Student: The target is the gamma-glutamylcyclotransferase AIG2-like domain-containing protein from Beggiatoa: MKPQEYLFVYGTLLKNMQHAMHQPITRYAEFIDTAHFQGKLYEVNGYPCAIYSPLTSEHVFGELYCLHQAEELFLLLDDYEGCSQRFPTPTEYIRQKMPVFSTTGQGVLAWIYLYNWKIHGLQRIYSGNYLHFTHQQIAV

The starting binder is a nanobody, numbered sequentially along its chain: QVQLVESGGGLVQPGGRLRLSCAASGFTKSYGVAQWYRQSPGTERELVAAINSAGTFTDYGDSVKGRFTISRDNAKTTVYLEMNSLKPEDTATYYCSAAPHRREYWGRGTQVTVSS

Predicted structure:
Amino acid sequence: MKPQEYLFVYGTLLKNMQHAMHQPITRYAEFIDTAHFQGKLYEVNGYPCAIYSPLTSEHVFGELYCLHQAEELFLLLDDYEGCSQRFPTPTEYIRQKMPVFSTTGQGVLAWIYLYNWKIHGLQRIYSGNYLHFTHQQIAV
Amino acid sequence: QVQLVESGGGLVQPGGRLRLSCAASGFTKSYGVAQWYRQSPGTERELVAAINSAGTFTDYGDSVKGRFTISRDNAKTTVYLEMNSLKPEDTATYYCSAAPHRREYWGRGTQVTVSS
Repeated sequence: MKPQEYLFVYGTLLKNMQHAMHQPITRYAEFIDTAHFQGKLYEVNGYPCAIYSPLTSEHVFGELYCLHQAEELFLLLDDYEGCSQRFPTPTEYIRQKMPVFSTTGQGVLAWIYLYNWKIHGLQRIYSGNYLHFTHQQIAV
Repeated sequence: QVQLVESGGGLVQPGGRLRLSCAASGFTKSYGVAQWYRQSPGTERELVAAINSAGTFTDYGDSVKGRFTISRDNAKTTVYLEMNSLKPEDTATYYCSAAPHRREYWGRGTQVTVSS
């Protein structure tokens, strides 16, 4: 008997980032809603990283998915996120379950790839919105 | 100077076979998860196949399952797509992608045309 699993994505796996690695999500999961995680967002030289924040006013925005085949999906995503067994510890990201809140206010425990290295010197994305941040980088 | 170069495309008759190669260069470590995509004019890009970095897990789009096989040779840093029982519907530009370390790289694509 397996409990229902959820995934929250906030960076390069977002639907509108149009990265190839979003495709496994569409095959093994179903979009539920946009949502937020209580945390802080940073940029690491071309990709985002999030950490937990104890401040309820700090949000990282993203997408919430219900997983149909979590094991299969994580065989690809853990590798992509650099936290599978082939990577030396401490890995750059770790996959953890954290509370995530949908637009309806419903909270669920969802898997999130959180940054596991030091954030010293990284650029903070105060909006918590990676898609918006990348559009500003492309725009004139 | 990361680069992905597809090869092996061409014109083939229905029921024929082709083998596509995607040579990866400029990566200091594994190039990670690799995927094949295809796109015909006027359509959205479609997943064809995926393989994890170890080569222990593969997946296929529904339209090609049982006919196509993805594989990799990590010593040669090359990903392959063996295509059998080709149909006119398989006509597309085929793109290789690699996704190491939360980055995404694409090749320029190779054309496959299935026509009598």

Tutor: Every structure and binding effect here is a prediction, not a measurement.

Student: Imagine a variant differing from the start only by E104Y. How does its affinity compare?

Tutor: Predicted affinity is lower. In CDR3, E104 hydrogen-bonds to the backbone of target A20. Tyrosine adds contact with target M21 but loses that bond, apparently a poor trade.

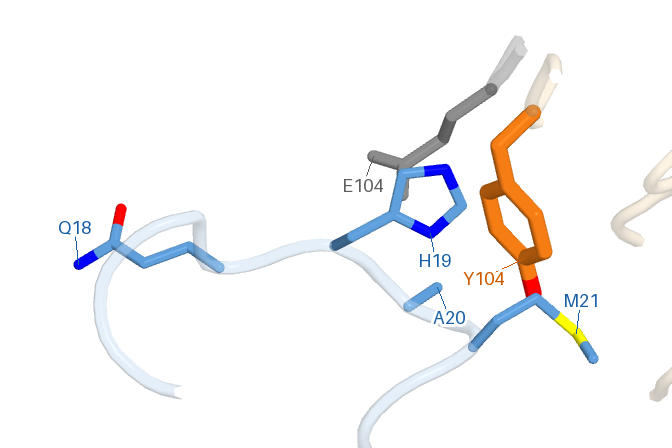
E104Y near target H19, A20 and M21, with the old side chain gray, the new orange and target residues blue. Each close-up shows one of several predicted models, with close polar atoms joined by dashes; the discussion ignores those that don't recur across predictions.

Student: How does N52S compare with the incumbent, our best design so far?

Tutor: It probably underperforms. N52, in CDR2, grazes target L75, L76 and D79. The shorter serine brushes only L76, perhaps leaving this patch less well covered.

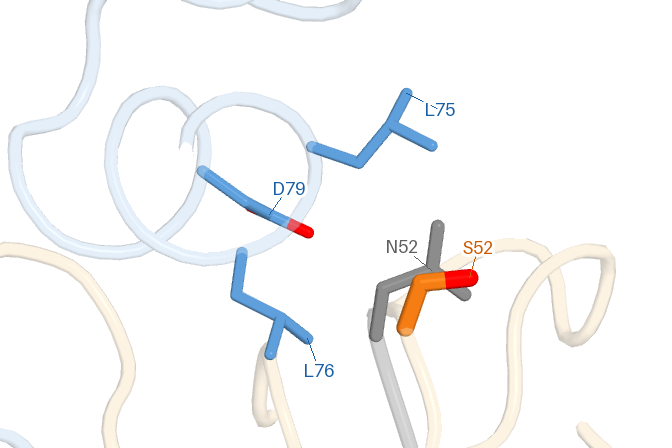
N52S beside target L75, L76 and D79.

Student: What's the verdict on F57H?

Tutor: Unfavourable, with weaker predicted binding. Either ring at this CDR2 position rests against target E72, L75 and L76, so the contacts alone don't explain it. The leucines may prefer phenylalanine because it is less polar.

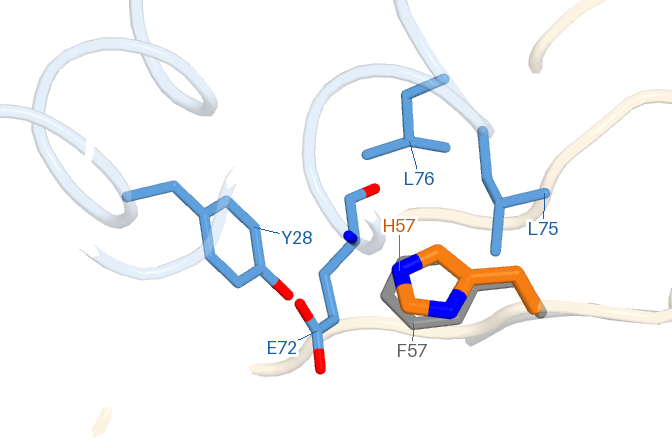
F57H with target Y28, E72, L75 and L76.

Student: Gain, loss or no change from I51V?

Tutor: No predicted change, so the incumbent stays. Both side chains only skim target L76 from CDR2, which may be why trimming a carbon matters little.

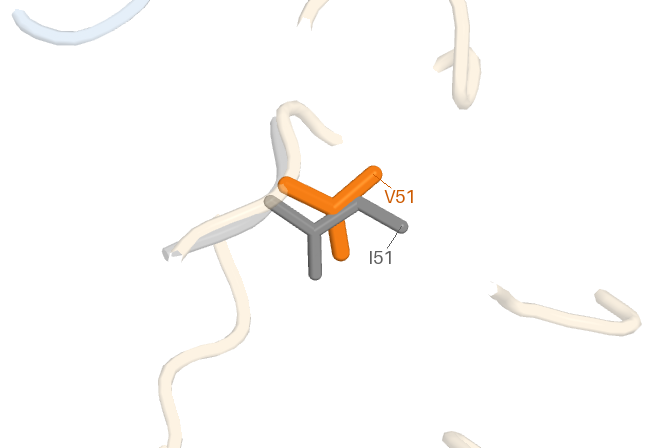
The binder's I51V swap, with no target residue close enough to draw.

Student: Does S30G+Y31F+V33L+P100V improve binding?

Tutor: Yes, in the predictions, and it becomes the incumbent. In CDR1, L33 keeps valine's contacts with target M21, L76 and D79 and also reaches Y80. In CDR3, V100 meets target F87, where proline had no lasting contact. Binder G30 and F31 make no persistent contact. Fuller hydrophobic packing is a plausible reason, but no single swap can take the credit.

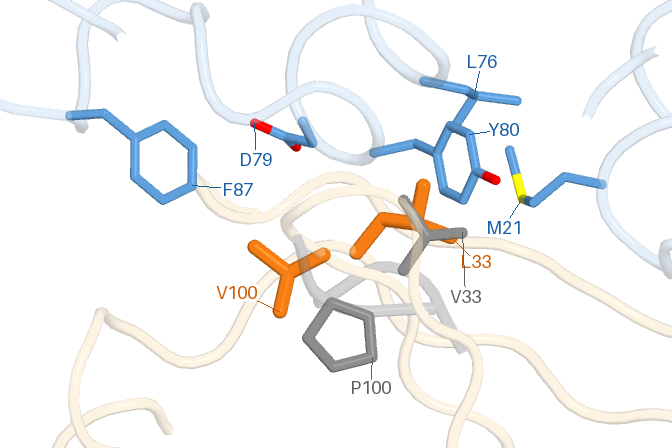
V33L and P100V with target M21, L76, D79, Y80 and F87.

Student: Predict the effect of N52G+S53R+H101T+R102S on complex formation.

Tutor: It is predicted to be strongly disfavoured, with no reliable binding pose. In the incumbent, S53 hydrogen-bonds to target D79 and R102 forms a salt bridge with target E81. Disturbing these could be costly, though the swaps can't be separated.

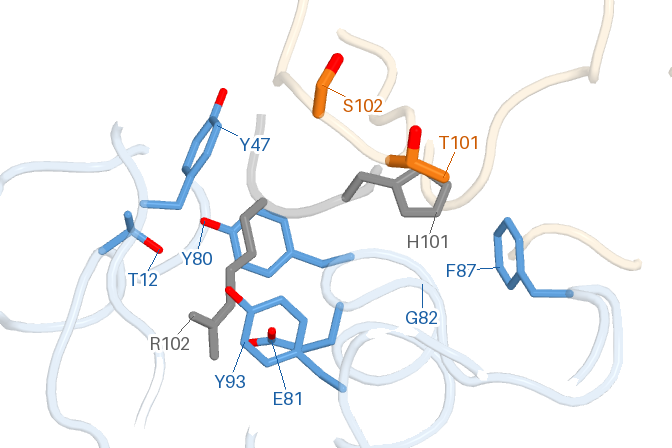
R102S and H101T laid onto the earlier design's pose, near target Y80, E81 and F87.

Student: Suppose only E104D distinguishes a variant from the incumbent. How does affinity compare?

Tutor: It is expected to be lower. Aspartate hydrogen-bonds to target H19 but gives up glutamate's bonds to the backbone of target A20 and M21. The charge is the same, so reach seems to matter.

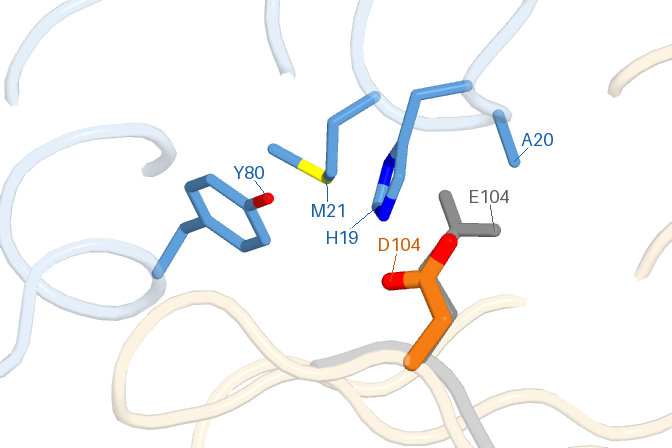
E104D beside target H19, A20 and M21.

Student: Evaluate N52K against the incumbent.

Tutor: It probably underperforms by a wide margin. The binder can't be placed with confidence, so the new contacts are unknown. A long, charged lysine may be hard to bury beside target L75 and L76, even with acidic D79 nearby.

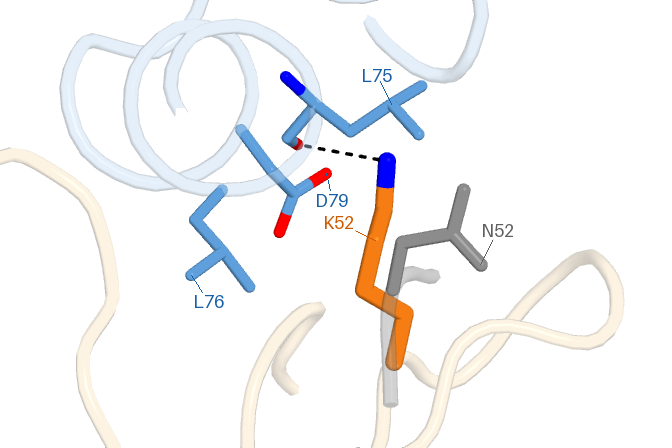
N52K with target L75, L76 and D79.

Student: What's the verdict on L33I+N52F+F57H+R102M?

Tutor: Very unfavourable: predicted binding is far weaker, and the pose is uncertain. F57H already hurts alone, and methionine cannot reproduce arginine's salt bridge to target E81, but each swap's share is unknown.

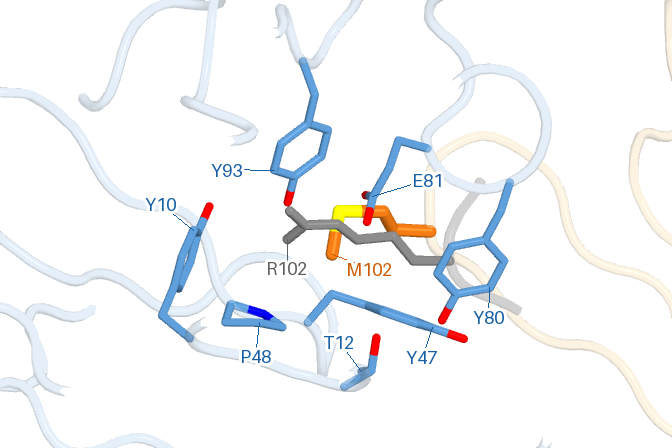
R102M among target Y10, Y47, Y80, E81 and Y93.

Student: Gain, loss or no change from A54I?

Tutor: No change is predicted, and alanine stays. Neither residue at this CDR2 position engages the target consistently, so the extra bulk seems to go unused.

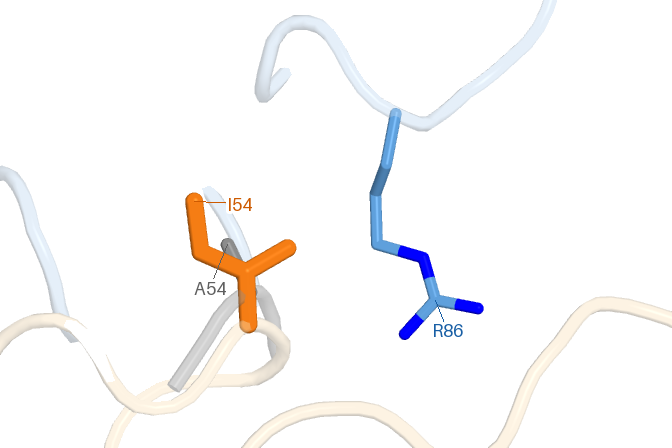
A54I near target R86.

Student: Does K29N+S53D+F57Y+R102F improve binding?

Tutor: No, predicted binding is much worse. There are new interactions: binder N29's backbone hydrogen-bonds to target R86, binder D53 forms a salt bridge with that arginine, and binder Y57 bonds to target Y28. But position 53 loses its side-chain bond to target D79, and position 102 loses its salt bridge to target E81 and bonds to Y10, P48 and Y93. Those losses presumably dominate.

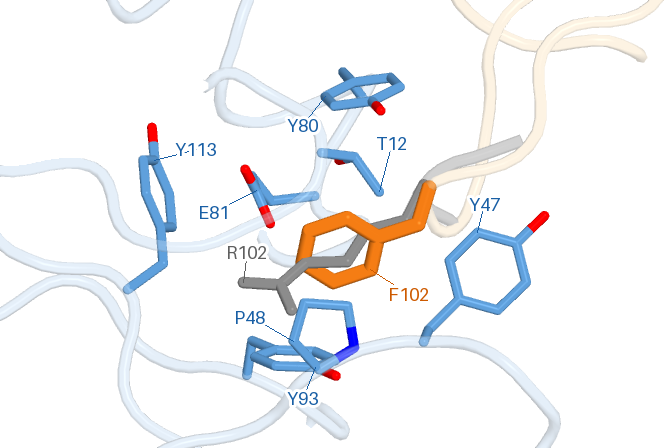
R102F with target Y47, P48, Y80, E81 and Y93.

Student: Predict how R102Y affects complex formation.

Tutor: It is predicted to be heavily disfavoured. Tyrosine still lies among target Y47, Y80 and Y93, and even hydrogen-bonds to E81. However, the salt bridge and arginine's wider hydrogen-bond network vanish, suggesting that filling this pocket is not enough.

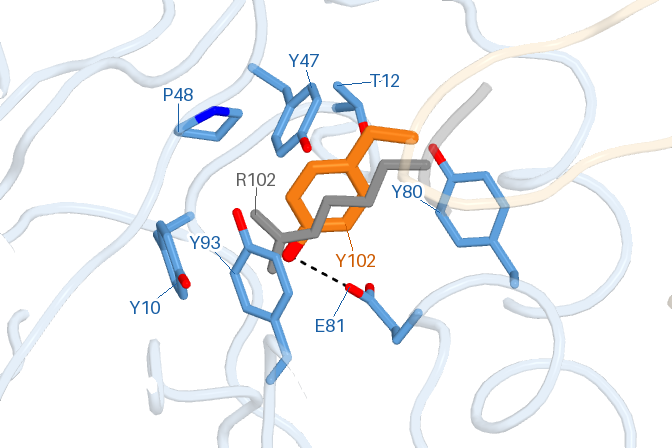
R102Y among target Y47, Y80, E81 and Y93.

Student: Imagine the incumbent with just S53Y. What happens to affinity?

Tutor: Computed affinity falls. The backbone bond to target D79 and the contact with R86 survive, but the side-chain bond to D79 goes. Tyrosine's hydroxyl probably sits too far out to replace serine's.

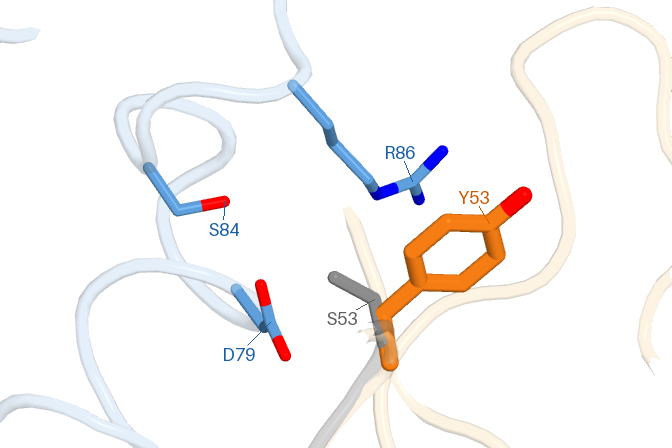
S53Y beside target D79, S84 and R86.

Student: Evaluate R102F alone against the incumbent.

Tutor: It probably underperforms severely. Phenylalanine keeps contact with target Y47, Y80, E81 and Y93, but none of arginine's polar bonds. This swap alone could therefore account for the large drop in the earlier combination containing it.

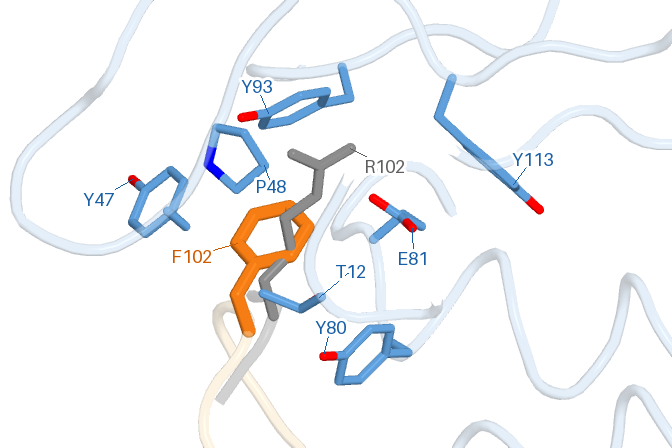
R102F surrounded by target Y47, Y80, E81 and Y93.

Student: What's the verdict on F57V+V100F+H101W+E104Y?

Tutor: Strongly unfavourable for predicted binding, and no dependable pose emerges. Valine removes the ring that covers target L75 and L76, while the aromatics may crowd CDR3. E104Y also hurts on its own, but the cause here remains unresolved.

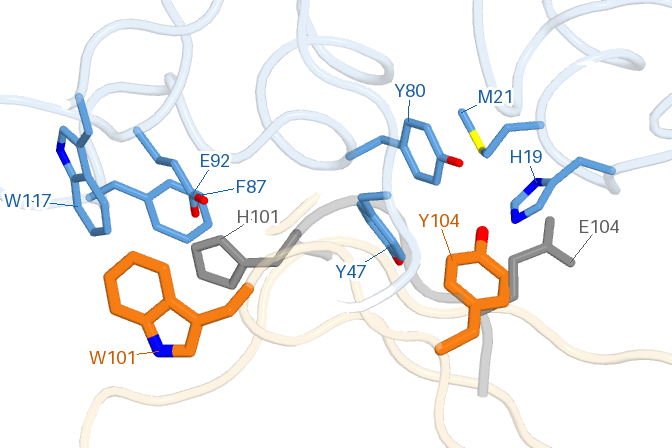
E104Y and H101W with target H19, M21, Y80 and F87.

Student: Gain, loss or no change from R103N?

Tutor: Essentially no change in the prediction, so arginine stays. This CDR3 residue leans on target Y47 and hydrogen-bonds to it, whereas asparagine only brushes Y47 and Y80. That interaction apparently contributes little.

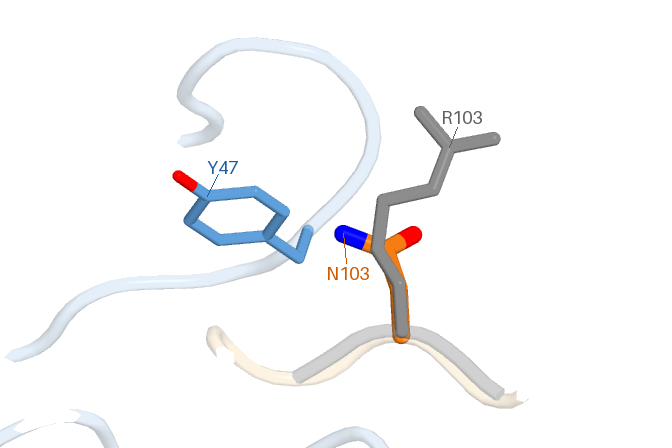
R103N next to target Y47.

Student: Does N52I improve binding?

Tutor: Yes, modelled binding improves, making this the incumbent. Isoleucine sits firmly against target L75, L76 and D79, which asparagine only grazes. Elsewhere, binder L33 gains a backbone bond to target D79, while binder H101 loses its backbone bond to target Y80 and binder V100 leaves target F87. Given the serine and lysine results, the leucine patch seems to want a hydrophobic partner.

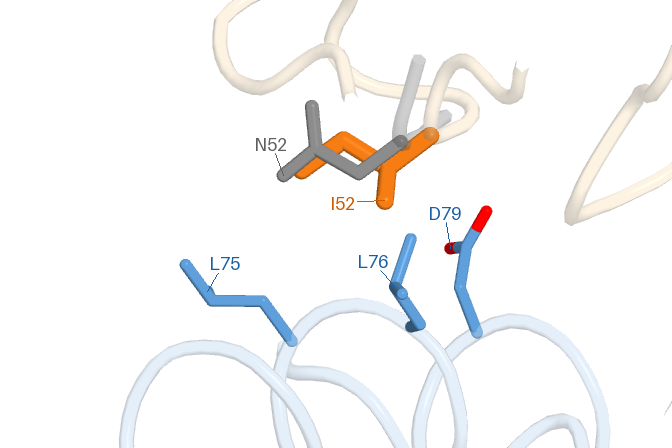
N52I alongside target L75, L76 and D79.

Student: Predict what H101S does to complex formation.

Tutor: It is predicted to be favoured, and the swap is kept. Histidine rests on target F87, while serine only lightly touches target Y80, E81, G82, E92 and Y93, which doesn't itself explain the gain. The smaller residue may let the loops settle, since binder L33 gains a bond to the backbone of target D79, and binder R102 to that of target Y113.

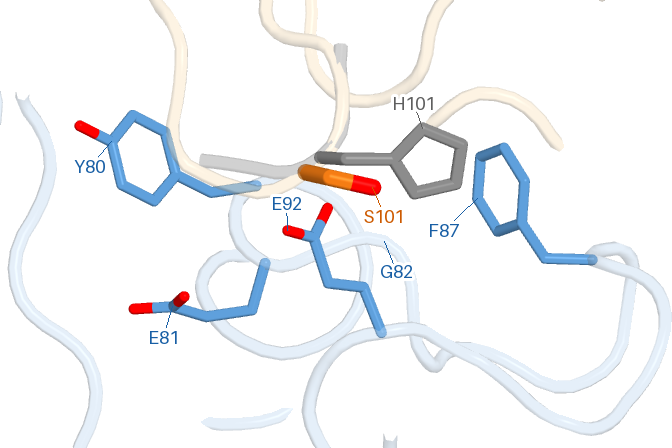
H101S near target Y80, E81, G82, F87 and E92.

Student: Which design is best overall?

Tutor: The one carrying S30G+Y31F+V33L+N52I+P100V+H101S, predicted to bind far better than the start and with a confidently modelled interface: QVQLVESGGGLVQPGGRLRLSCAASGFTKGFGLAQWYRQSPGTERELVAAIISAGTFTDYGDSVKGRFTISRDNAKTTVYLEMNSLKPEDTATYYCSAAVSRREYWGRGTQVTVSS

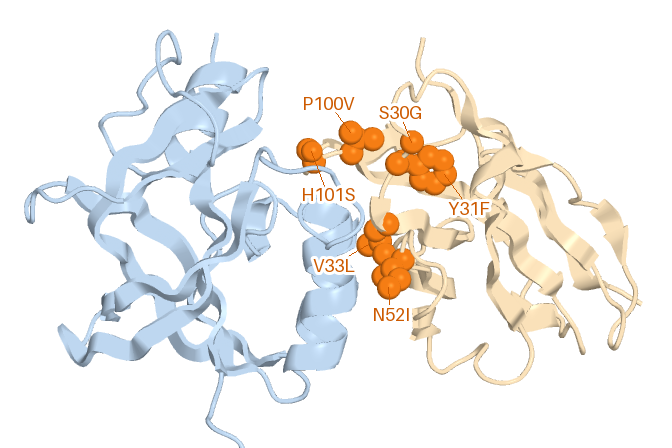
The final complex, with the target pale blue, the binder pale orange and side chains that differ from the start as orange spheres.

Student: What does this target want from a binder?

Tutor: Above all, the predictions favour arginine at binder position 102, pairing with target E81 and hydrogen-bonding within a tyrosine-lined pocket. They also favour hydrophobic cover around target L75 and L76 from binder I52 and F57, and possibly L33, whose effect is never isolated. Binder S53 supplies a short hydroxyl for target D79, glutamate at binder 104 has the reach for the region around target H19, and a small serine suits binder 101 better than histidine. Binder positions 51, 54 and 103 tolerate the swaps tried.

The predictions argue against aromatics at binder 102, serine or lysine at 52, histidine at 57, tyrosine at 53, and tyrosine or aspartate at 104.